# Mutating a nanobody against a bacterial integrase core domain protein

Target, a bacterial integrase core domain protein: MNNENQKNQEVKEYTFDFSFRINIKRVRRIMREHGIRADIRQKNHNRKQEQEQIKAENLLNCQFKQTEPNKVWVTDTSEFTYGKNNKVRLHAVLDLYGSYPLSHLVSPTETAEAAVTVFKQAEEKAGAFAPMVHTDRGAAYTSQQFNNYLSSRNSVHSLSAPGTPRDNAVIEHFWSDFKYVWLAHQPHAEPLAELVDQIDRGFEYFTKIEISSKRNNLTAEDFRNEAIA

Starting nanobody, numbered sequentially rather than by an antibody scheme: QLQLVESGGGLVQAGGSLRLSCTASGFTQLMGWFRQGPGKEREFVASIYTFADETYYADSVKGRFTISRDNAKNTLYLQMNSLKSEDTAVYYCATSKVLRGRVRRPESYDYWGKGTRVTVSS

The predicted pose of the binder on its target:
Amino acid sequence: MNNENQKNQEVKEYTFDFSFRINIKRVRRIMREHGIRADIRQKNHNRKQEQEQIKAENLLNCQFKQTEPNKVWVTDTSEFTYGKNNKVRLHAVLDLYGSYPLSHLVSPTETAEAAVTVFKQAEEKAGAFAPMVHTDRGAAYTSQQFNNYLSSRNSVHSLSAPGTPRDNAVIEHFWSDFKYVWLAHQPHAEPLAELVDQIDRGFEYFTKIEISSKRNNLTAEDFRNEAIA
Amino acid sequence: QLQLVESGGGLVQAGGSLRLSCTASGFTQLMGWFRQGPGKEREFVASIYTFADETYYADSVKGRFTISRDNAKNTLYLQMNSLKSEDTAVYYCATSKVLRGRVRRPESYDYWGKGTRVTVSS
């Protein structure tokens, strides 16, 4: 059943800021005009595979409007600096319902083991595992270790499309707020423990203090707890 | 589940030295030593991150105690020199699989050993 009126996009539901910047109608027109079909998608298929990917993107969009947590988790890894030029990687797992940070982990490098570990922490936090996990195509997330782990948890791995901007708008928005709203207003961290404390306080702020109109003017934690209760 | 096994405690005279060891059975991010003296609350002694050589000490032990680790053995050490009677306590190894920045707080550590007793006689 196709409900075009329910595609009007704002008010009654959790509104998602995940970017679907691909205009599907325009892409289809361009492909028709040039006689291009599945070749853009590495000759995987004709229109059937293209439609399945569009359908998966739409399912993600609909899941962001879900009324309950633990349906789609997203993860990403971002680089942070302390001292003069010391760098670490911060892994985070967010529940798309309410953009709730389930877990985070700092590591010296981006590894499949760290990616698996942060999801084990997310499962401990949530008491469940999401049936879908979304990532970009980073090496940790395309590794056999990571994908075997997700399979063992009966979770479908949704990947950003090859050669496109990252489709992880929720977590990219989170990184932007984390770096430019939270960390930019902290003193520069010299030792690692100072950076980690700033990171931990930042996750607490975005979980327990910040409110959002997209969450009925609730914190992420209160919004989540109403759905679980 | 992650297990922590301390060793190296004992009786020593003031001014003496001891070396404590703690072996972890699994992955750790932050490791530390705490102690609890007779009739006192548990207090922070020292900590170290497993992937960075940043160390932290209580003021009462700075210059006398040295925390270190052996990555290959997943083992934490505490070298205690110039021991005083005030250092008499049960020493606990503690660790977290989650990286935390408030390293001096017991709440930052999820797993605890059973402790090893250190007695400093004068």
């Amino acid at each position: 059943m196709n409900n075009e009126n329910q595609k009007n996009q704002e008010v009654k539901e959790y509104t998602f800021d995940f970017s679907f910047r691909i205009n599907i109608k325009r892409v289809r027109r361009i492909m028709r005009e040039h006689g291009i079909r599945a070749d853009i998608r590495q000759k995987n298929h004709n229109r059937k595979q293209e439609q399945e990917q569009i359908k998966a993107e739409n399912l993600l969009n609909c899941q962001f409007k879900q009324t309950e947590p633990n349906k789609v988790w997203v993860t990403d890894t971002s680089e942070f600096t302390y001292g003069k030029n010391n760098k670490v990687r911060l892994h985070a797992v967010l529940d798309l319902y309410g953009s709730y940070p389930l877990s985070h982990l700092v590591s010296p490098t981006e590894t499949a083991e760290a990616a698996v570990t942060v999801f084990k922490q997310a499962e401990e936090k949530a008491g469940a595992f999401a049936p879908m996990v979304h990532t970009d195509r980073g090496a940790a997330y395309t590794s056999q270790q990571f994908n075997n782990y997700l399979s063992s948890r009966n979770s479908v791995h949704s990947l950003s499309a090859p050669g496109t901007p990252r489709d992880n708008a929720v977590i990219e928005h989170f990184w932007s707020d984390f770096k430019y709203v939270w960390l930019a207003h902290q003193p520069h961290a010299e030792p690692l423990a100072e950076l980690v404390d700033q990171i931990d306080r930042g996750f607490e702020y975005f979980t327990k203090i910040e409110i959002s109109s997209k969450r009925n003017n609730l914190t992420a934690e209160d919004f989540r707890n109403e759905a679980i209760a | 589940q992650l297990q922590l096994v301390e060793s190296g405690g004992g009786l020593v005279q003031a001014g003496g030295s001891l070396r404590l060891s703690c072996t972890a059975s699994g992955f750790t991010q932050l490791m530390g030593w705490f102690r609890q003296g007779p009739g006192k609350e548990r207090e922070f002694v020292a900590s170290i991150y497993t992937f960075a050589d940043e160390t932290y000490y209580a003021d009462s032990v700075k210059g006398r105690f040295t925390i270190s680790r052996d990555n290959a053995k997943n083992t934490l050490y505490l070298q205690m020199n110039s021991l005083k009677s005030e250092d008499t306590a049960v020493y606990y190894c503690a660790t977290s699989k989650v990286l935390r920045g408030r390293v001096r707080r017991p709440e930052s550590y999820d797993y605890w050993g059973k402790g090893t007793r250190v007695t400093v006689s004068s």

No experiment stands behind these structures or binding outcomes; all are computed predictions.

## Mutant 1: Leu99→Trp

Applied to the starting nanobody, Leu99→Trp is predicted to be beneficial for binding the target. Leu99 rests against the target's Val106 and Val196. The larger indole keeps Val106, leaves Val196 and reaches Val88, Ser107, Pro108 and Leu192.

Elsewhere, binder Tyr56 gains contact with target Pro191 and a hydrogen bond to the Leu192 backbone, and binder Val98 meets target Leu105. In exchange, binder Gln29 loses its hydrogen bond to the target's Val106 backbone, and binder Phe51 cedes Ser107 and Pro108. The gain may reflect this whole rearrangement as much as the ring itself. This mutant becomes the incumbent, the design on which further mutations are made.

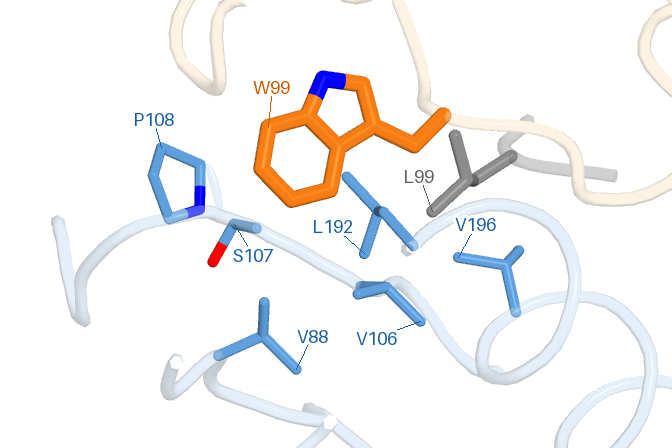
Leu99→Trp, with the old side chain gray, the new one orange, and target Val88, Val106, Ser107, Pro108, Leu192 and Val196 blue. Here and below, any dashes link polar atoms that lie close in one sampled model; the text counts only contacts that most of the models share.

## Mutant 2: Tyr49→Leu

With Tyr49→Leu applied, binding to the target is presumably much reduced. Tyr49 lies against the target's helical Leu192 and Ala193, whereas the mutant cannot be placed reliably. Leucine is hydrophobic but shorter and without a flat ring, so it may fail to cover this surface. The incumbent keeps Tyr49.

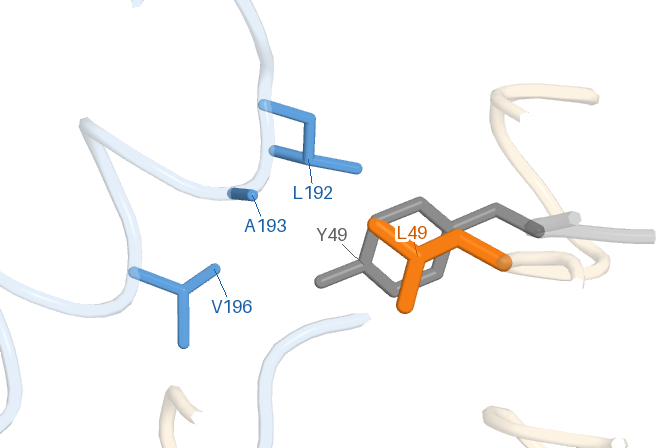
Tyr49→Leu beside target Leu192, Ala193 and Val196.

## Mutant 3: Tyr49→Ile

Relative to the incumbent, Tyr49→Ile seems, in the prediction, to strongly disfavor complex formation. The tyrosine's contact with target Leu192 and Ala193 again gives way to an uncertain binding mode. Both aliphatic replacements fare badly, suggesting that hydrophobicity alone cannot replace tyrosine's reach or shape. The incumbent stands.

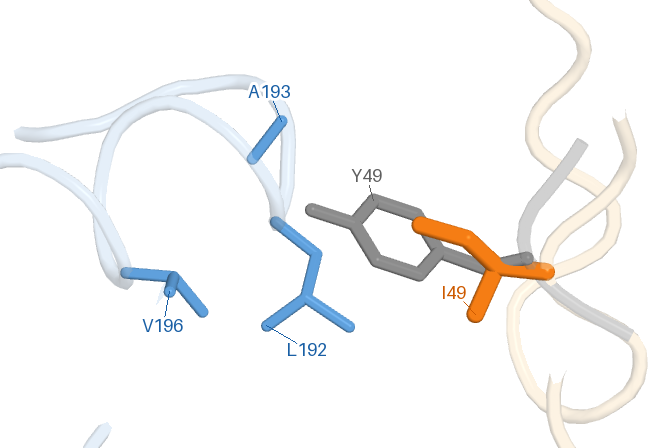
Tyr49→Ile beside target Leu192, Ala193 and Val196.

## Mutant 4: Trp99→Val

Applied to the incumbent, Trp99→Val is predicted to be roughly neutral for binding. Of the target patch under the indole, valine retains only Val106. However, binder Phe51 now settles against target Pro108 and Leu192, and binder Glu54 gains a hydrogen bond to the Leu192 backbone. These neighbors plausibly compensate for the smaller side chain. With no clear gain, Trp99 stays.

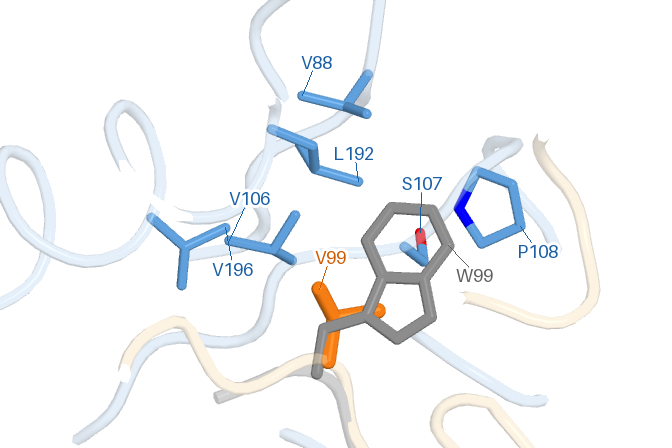
Trp99→Val among target Val88, Val106, Ser107, Pro108, Leu192 and Val196.

## Mutant 5: Glu54→Phe, Arg100→Tyr and Gly101→Leu

With Glu54→Phe, Arg100→Tyr and Gly101→Leu applied, binding is expected to fall sharply. In the incumbent, Glu54 leans on target Leu192, Arg100 grazes Val196, and Gly101 skims the helix at Ala193, Val196, Asp197 and Asp200. No dependable complex emerges for the mutant. Leucine might crowd the helix where glycine fits, but the other mutations could equally be responsible. None is kept.

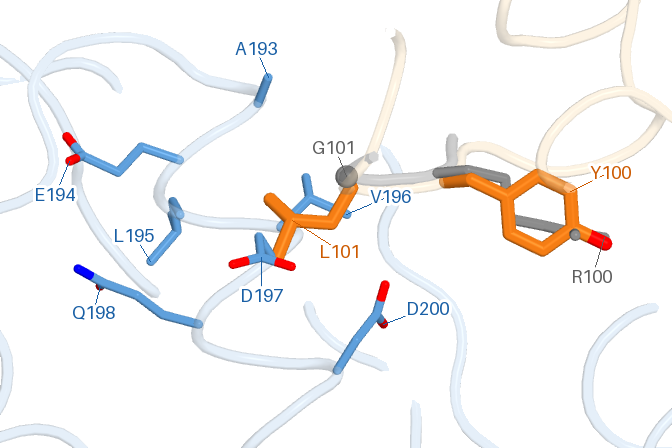
Gly101→Leu and Arg100→Tyr, overlaid on the incumbent's pose, along the target stretch from Ala193 to Asp200.

## Mutant 6: Phe51→Asn, Ala52→Leu and Arg100→Lys

Compared with the incumbent, Phe51→Asn, Ala52→Leu and Arg100→Lys together seem to disfavor the modelled complex. Phe51 brushes target Pro108, while Asn51 finds no lasting partner. Leu52 adds a glancing contact with target Pro108 to alanine's faint ones with Tyr82 and Leu192. Lys100, like arginine, only grazes target Val196, and also brushes Asp200.

Binder Phe27 gains contact with target Glu113, binder Trp99 reaches Val196, and binder Glu54 hydrogen-bonds to the Leu192 backbone, so the contacts do not readily explain the decline. The incumbent is unchanged.

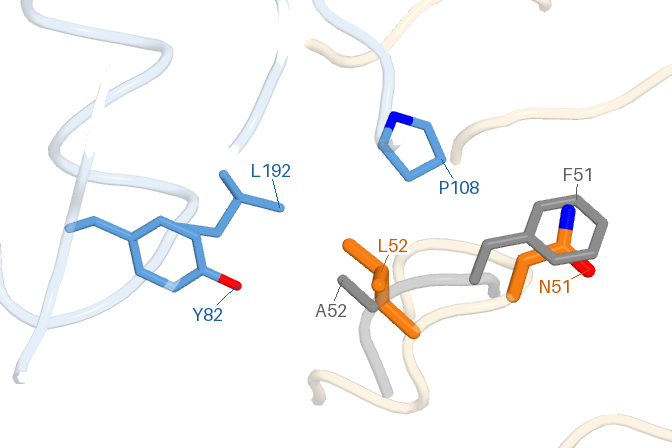
Ala52→Leu and Phe51→Asn near target Tyr82, Pro108 and Leu192.

## Mutant 7: Trp99→Ile

In this binder, Trp99→Ile is predicted to be detrimental to binding. The indole's broad contact around target Val106, Pro108 and Leu192 is removed, and the mutant's placement is uncertain. Lost bulk is an insufficient explanation, since the smaller valine is tolerated. The cause remains unclear, and Trp99 is retained.

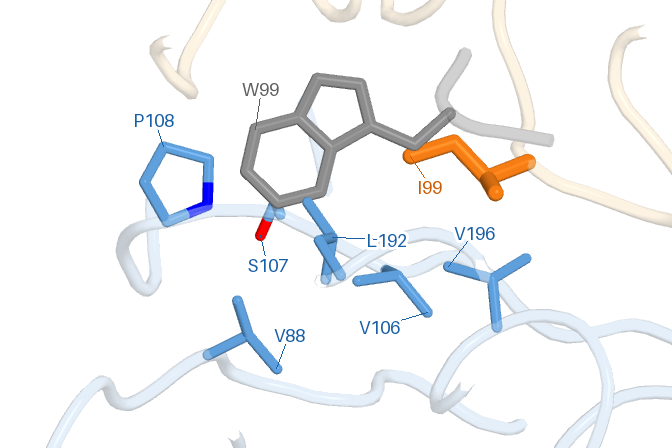
Trp99→Ile among target Val88, Val106, Ser107, Pro108, Leu192 and Val196.

## Mutant 8: Gly101→Pro

With Gly101→Pro applied, predicted binding is greatly reduced. Glycine lightly touches target Ala193, Val196, Asp197 and Asp200, while the proline mutant has no trustworthy docked arrangement. Proline restricts the backbone and removes its amide hydrogen, which may prevent the loop from fitting along this helix. The mutation is dropped.

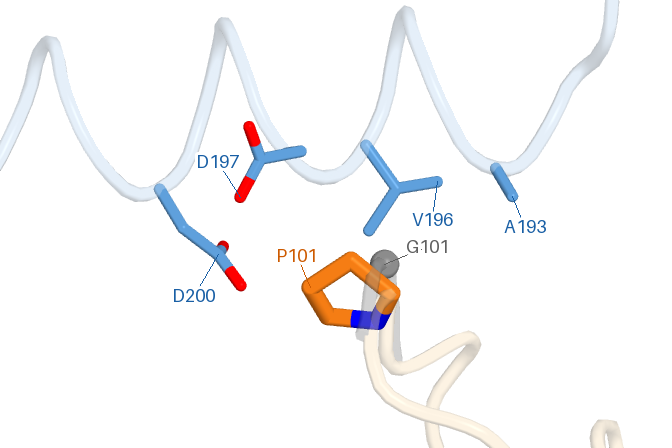
Gly101→Pro facing target Ala193, Val196, Asp197 and Asp200.

## Mutant 9: Gln29→Asn, Arg100→Tyr and Arg102→Asn

Relative to the incumbent, Gln29→Asn, Arg100→Tyr and Arg102→Asn are computed to strongly disfavor complex formation. Beforehand, Gln29 only brushes target Val106 and Pro108, and Arg100 brushes Val196. Arg102 forms a salt bridge with target Asp197, although it also sits near the target's like-charged Arg201. Asparagine cannot preserve that ion pair, but with simultaneous mutations and no reliable mutant complex, this is only one possible cause. The incumbent stays.

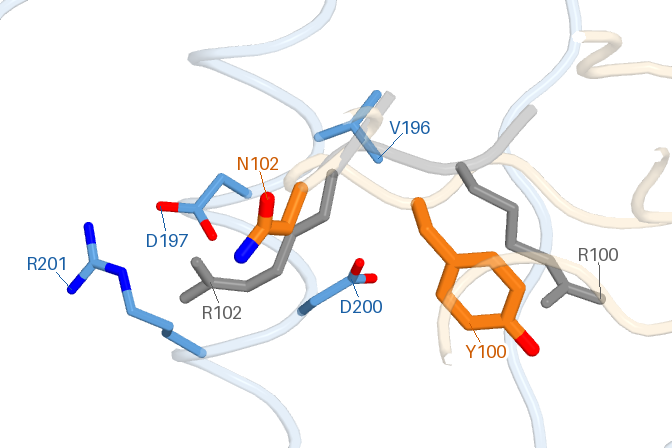
Arg100→Tyr and Arg102→Asn near target Val196, Asp197, Asp200 and Arg201.

## Mutant 10: Phe51→Arg

Applied to this binder, Phe51→Arg is predicted to be highly detrimental to binding. Phe51 makes only marginal contact with target Pro108, yet replacing it leaves the binding mode unresolved. A charged side chain is probably costly beside this largely nonpolar patch, where it would shed water without an obvious partner. Phe51 remains.

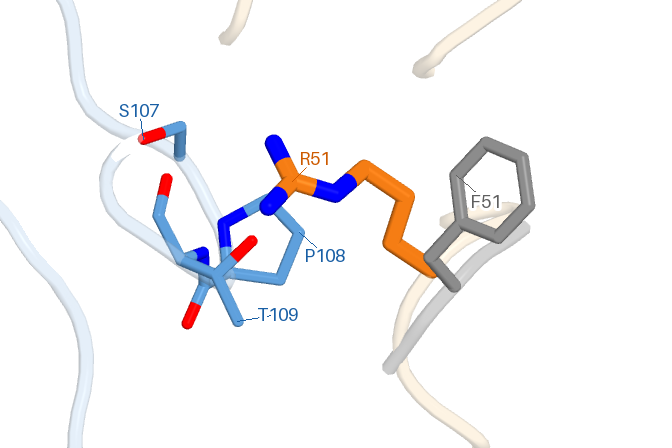
Phe51→Arg, overlaid on the incumbent's pose, beside target Ser107, Pro108 and Thr109.

## Mutant 11: Glu54→Thr, Trp99→Thr and Gly101→Tyr

With Glu54→Thr, Trp99→Thr and Gly101→Tyr applied, binding is presumably far weaker. The threonines shorten side chains that rest on target Leu192, while tyrosine puts a large ring where glycine skims the helix around Val196 and Asp197. Lost packing and crowding are both plausible, but the modelled complex is too uncertain to separate them. None of these mutations is carried forward.

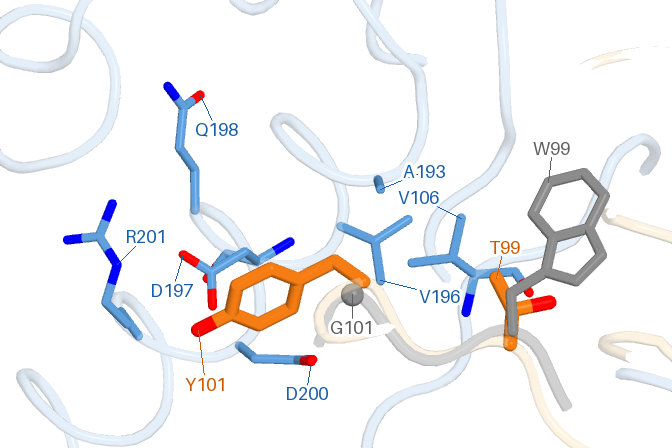
Trp99→Thr and Gly101→Tyr, overlaid on the incumbent's pose, with target residues including Val106, Ala193, Val196, Asp197 and Asp200.

## Mutant 12: Lys97→Pro, Gly101→Ala and Val103→Pro

Relative to the incumbent, Lys97→Pro, Gly101→Ala and Val103→Pro seem to favor complex formation in the prediction. Lys97 has no stable target partner, whereas Pro97 meets Thr117. Ala101 turns glycine's light touch into packing against target Val196 and Asp197. Pro103 gives up valine's faint contact with target Ala193.

The nanobody also shifts. Its Phe27 gains target Glu113 and Ala114, and its Gln29 recovers the hydrogen bond to the Val106 backbone. Its Tyr56 loses contact with target Pro191 and hydrogen bonds to the Leu192 and Ala193 backbone. The alanine methyl may fill a small gap while the prolines stiffen the loop, but no mutation can be credited alone. This mutant becomes the incumbent.

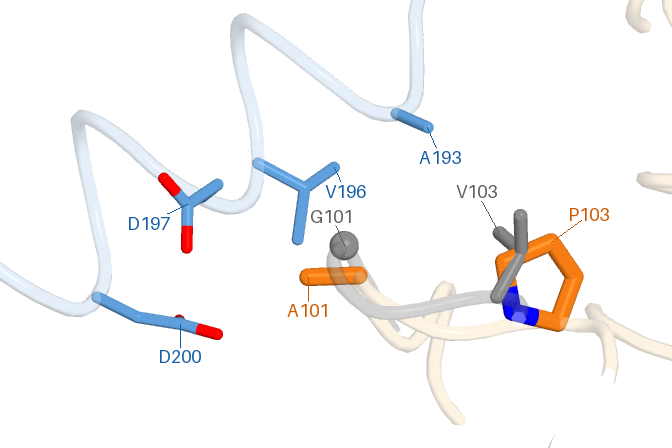
Gly101→Ala and Val103→Pro near target Ala193, Val196, Asp197 and Asp200.

## Mutant 13: Trp99→Leu

Applied to the new incumbent, Trp99→Leu is predicted to benefit binding. Leucine keeps target Val106 and Leu192 but releases Val88, Ser107 and Pro108. The nanobody moves again, and its Phe51 takes up Val88, Ser107 and Leu192, although its Gln29 loses a hydrogen bond to Ser107.

This reverses the first mutation, in a different loop context. Binder positions 51 and 99 appear to share one patch, and in the remodelled loop a smaller residue at 99 may let Phe51 fit better. The Leu99 mutant is now the incumbent.

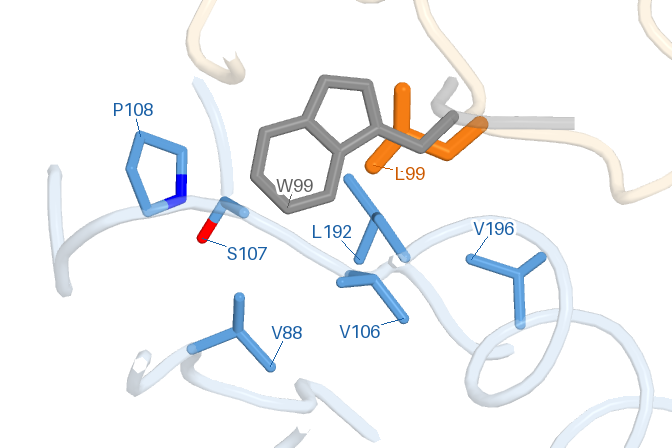
Trp99→Leu among target Val88, Val106, Ser107, Pro108, Leu192 and Val196.

## Mutant 14: Ala52→Trp

With Ala52→Trp applied, binding is expected to be reduced. Ala52 sits against target Leu192, and tryptophan extends onto Val88, Ser107 and Pro108 as well. Meanwhile, binder Phe51 loses Val88, Ser107 and Leu192. The indole apparently displaces a well-seated neighbor from surface that is already covered. Ala52 is kept.

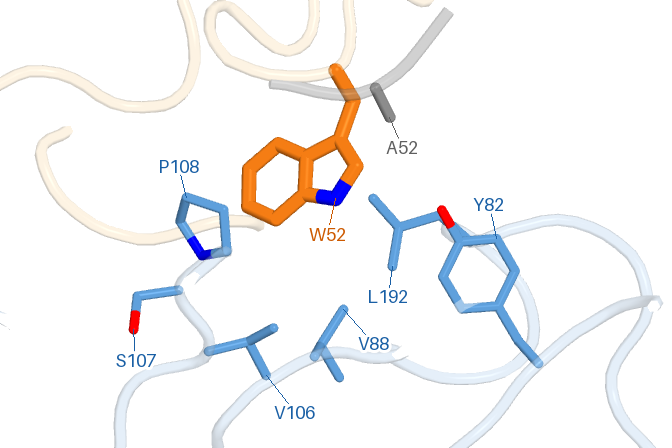
Ala52→Trp with target Tyr82, Val88, Val106, Ser107, Pro108 and Leu192.

## Mutant 15: Gln29→Asn

Against the incumbent, Gln29→Asn seems to strongly disfavor the predicted complex. Gln29 hydrogen-bonds to the target's Val106 backbone and lies against Ser107. Asparagine, one methylene shorter, only grazes Val106 and Pro108, suggesting that its amide cannot reach the strand. The loss spreads: binder Phe27 leaves target Ala114 and Thr117, and binder Pro97 also leaves Thr117. The incumbent holds.

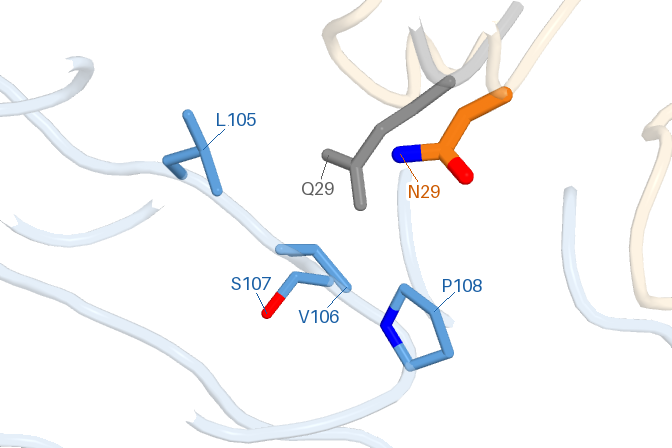
Gln29→Asn beside target Leu105, Val106, Ser107 and Pro108.

## Mutant 16: Gln29→Phe

Applied to this binder, Gln29→Phe is predicted to be very detrimental to binding. The ring meets target Pro108 but cannot reproduce glutamine's hydrogen bond to Val106. Binder Val98 gains target Leu105, yet binder Phe27 and Pro97 lose Thr117, and binder Phe51 loses Ser107. Together with the asparagine result, this suggests that the position needs both length and a hydrogen-bonding tip. Gln29 stays.

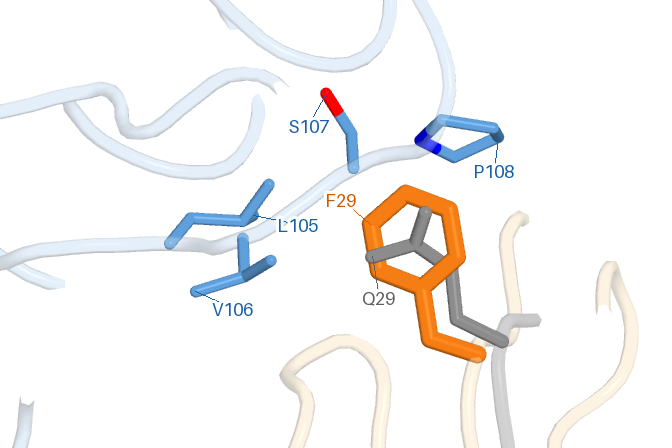
Gln29→Phe beside target Leu105, Val106, Ser107 and Pro108.

## The final design: Lys97→Pro, Gly101→Ala and Val103→Pro

The best design overall is mutant 13: QLQLVESGGGLVQAGGSLRLSCTASGFTQLMGWFRQGPGKEREFVASIYTFADETYYADSVKGRFTISRDNAKNTLYLQMNSLKSEDTAVYYCATSPVLRARPRRPESYDYWGKGTRVTVSS

With position 99 back at leucine, it differs from the start only by Lys97→Pro, Gly101→Ala and Val103→Pro. It is predicted to bind far better than the starting nanobody, with moderate confidence in the modelled interface.

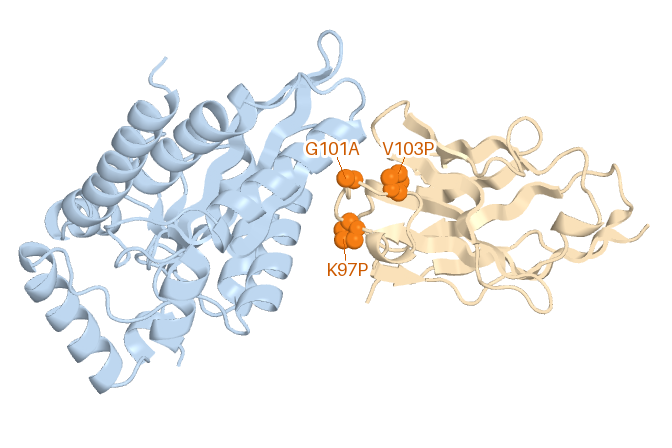
The final complex, with the target pale blue, the binder pale orange, and the mutated Pro97, Ala101 and Pro103 side chains as orange spheres.

## What this target wants from a binder

The predictions favor nonpolar coverage of the target patch formed by Val88, Val106, Pro108 and Leu192, shared among binder Phe51, Leu99 and a small Ala52. The preferred residue at 99 depends on the surrounding loop, so it is worth revisiting after nearby mutations. Alongside, binder Tyr49 covers target Leu192 and Ala193, and binder Glu54 hydrogen-bonds to their backbone, although Glu54 is never mutated alone.

They also favor glutamine at binder position 29, reaching the target's Val106 backbone, and the combination of Pro97, Ala101 and Pro103. In that arrangement, Ala101 fits against target Val196 and Asp197, while binder Phe27, Pro97 and Val98 line the target helix from Glu113 to Gln121.

The predictions argue against leucine or isoleucine at 49, asparagine or phenylalanine at 29, arginine at 51, tryptophan at 52, proline at 101 and, in the earlier loop, isoleucine at 99. Bulky residues at 101 are also suspect, though they appear only alongside other mutations.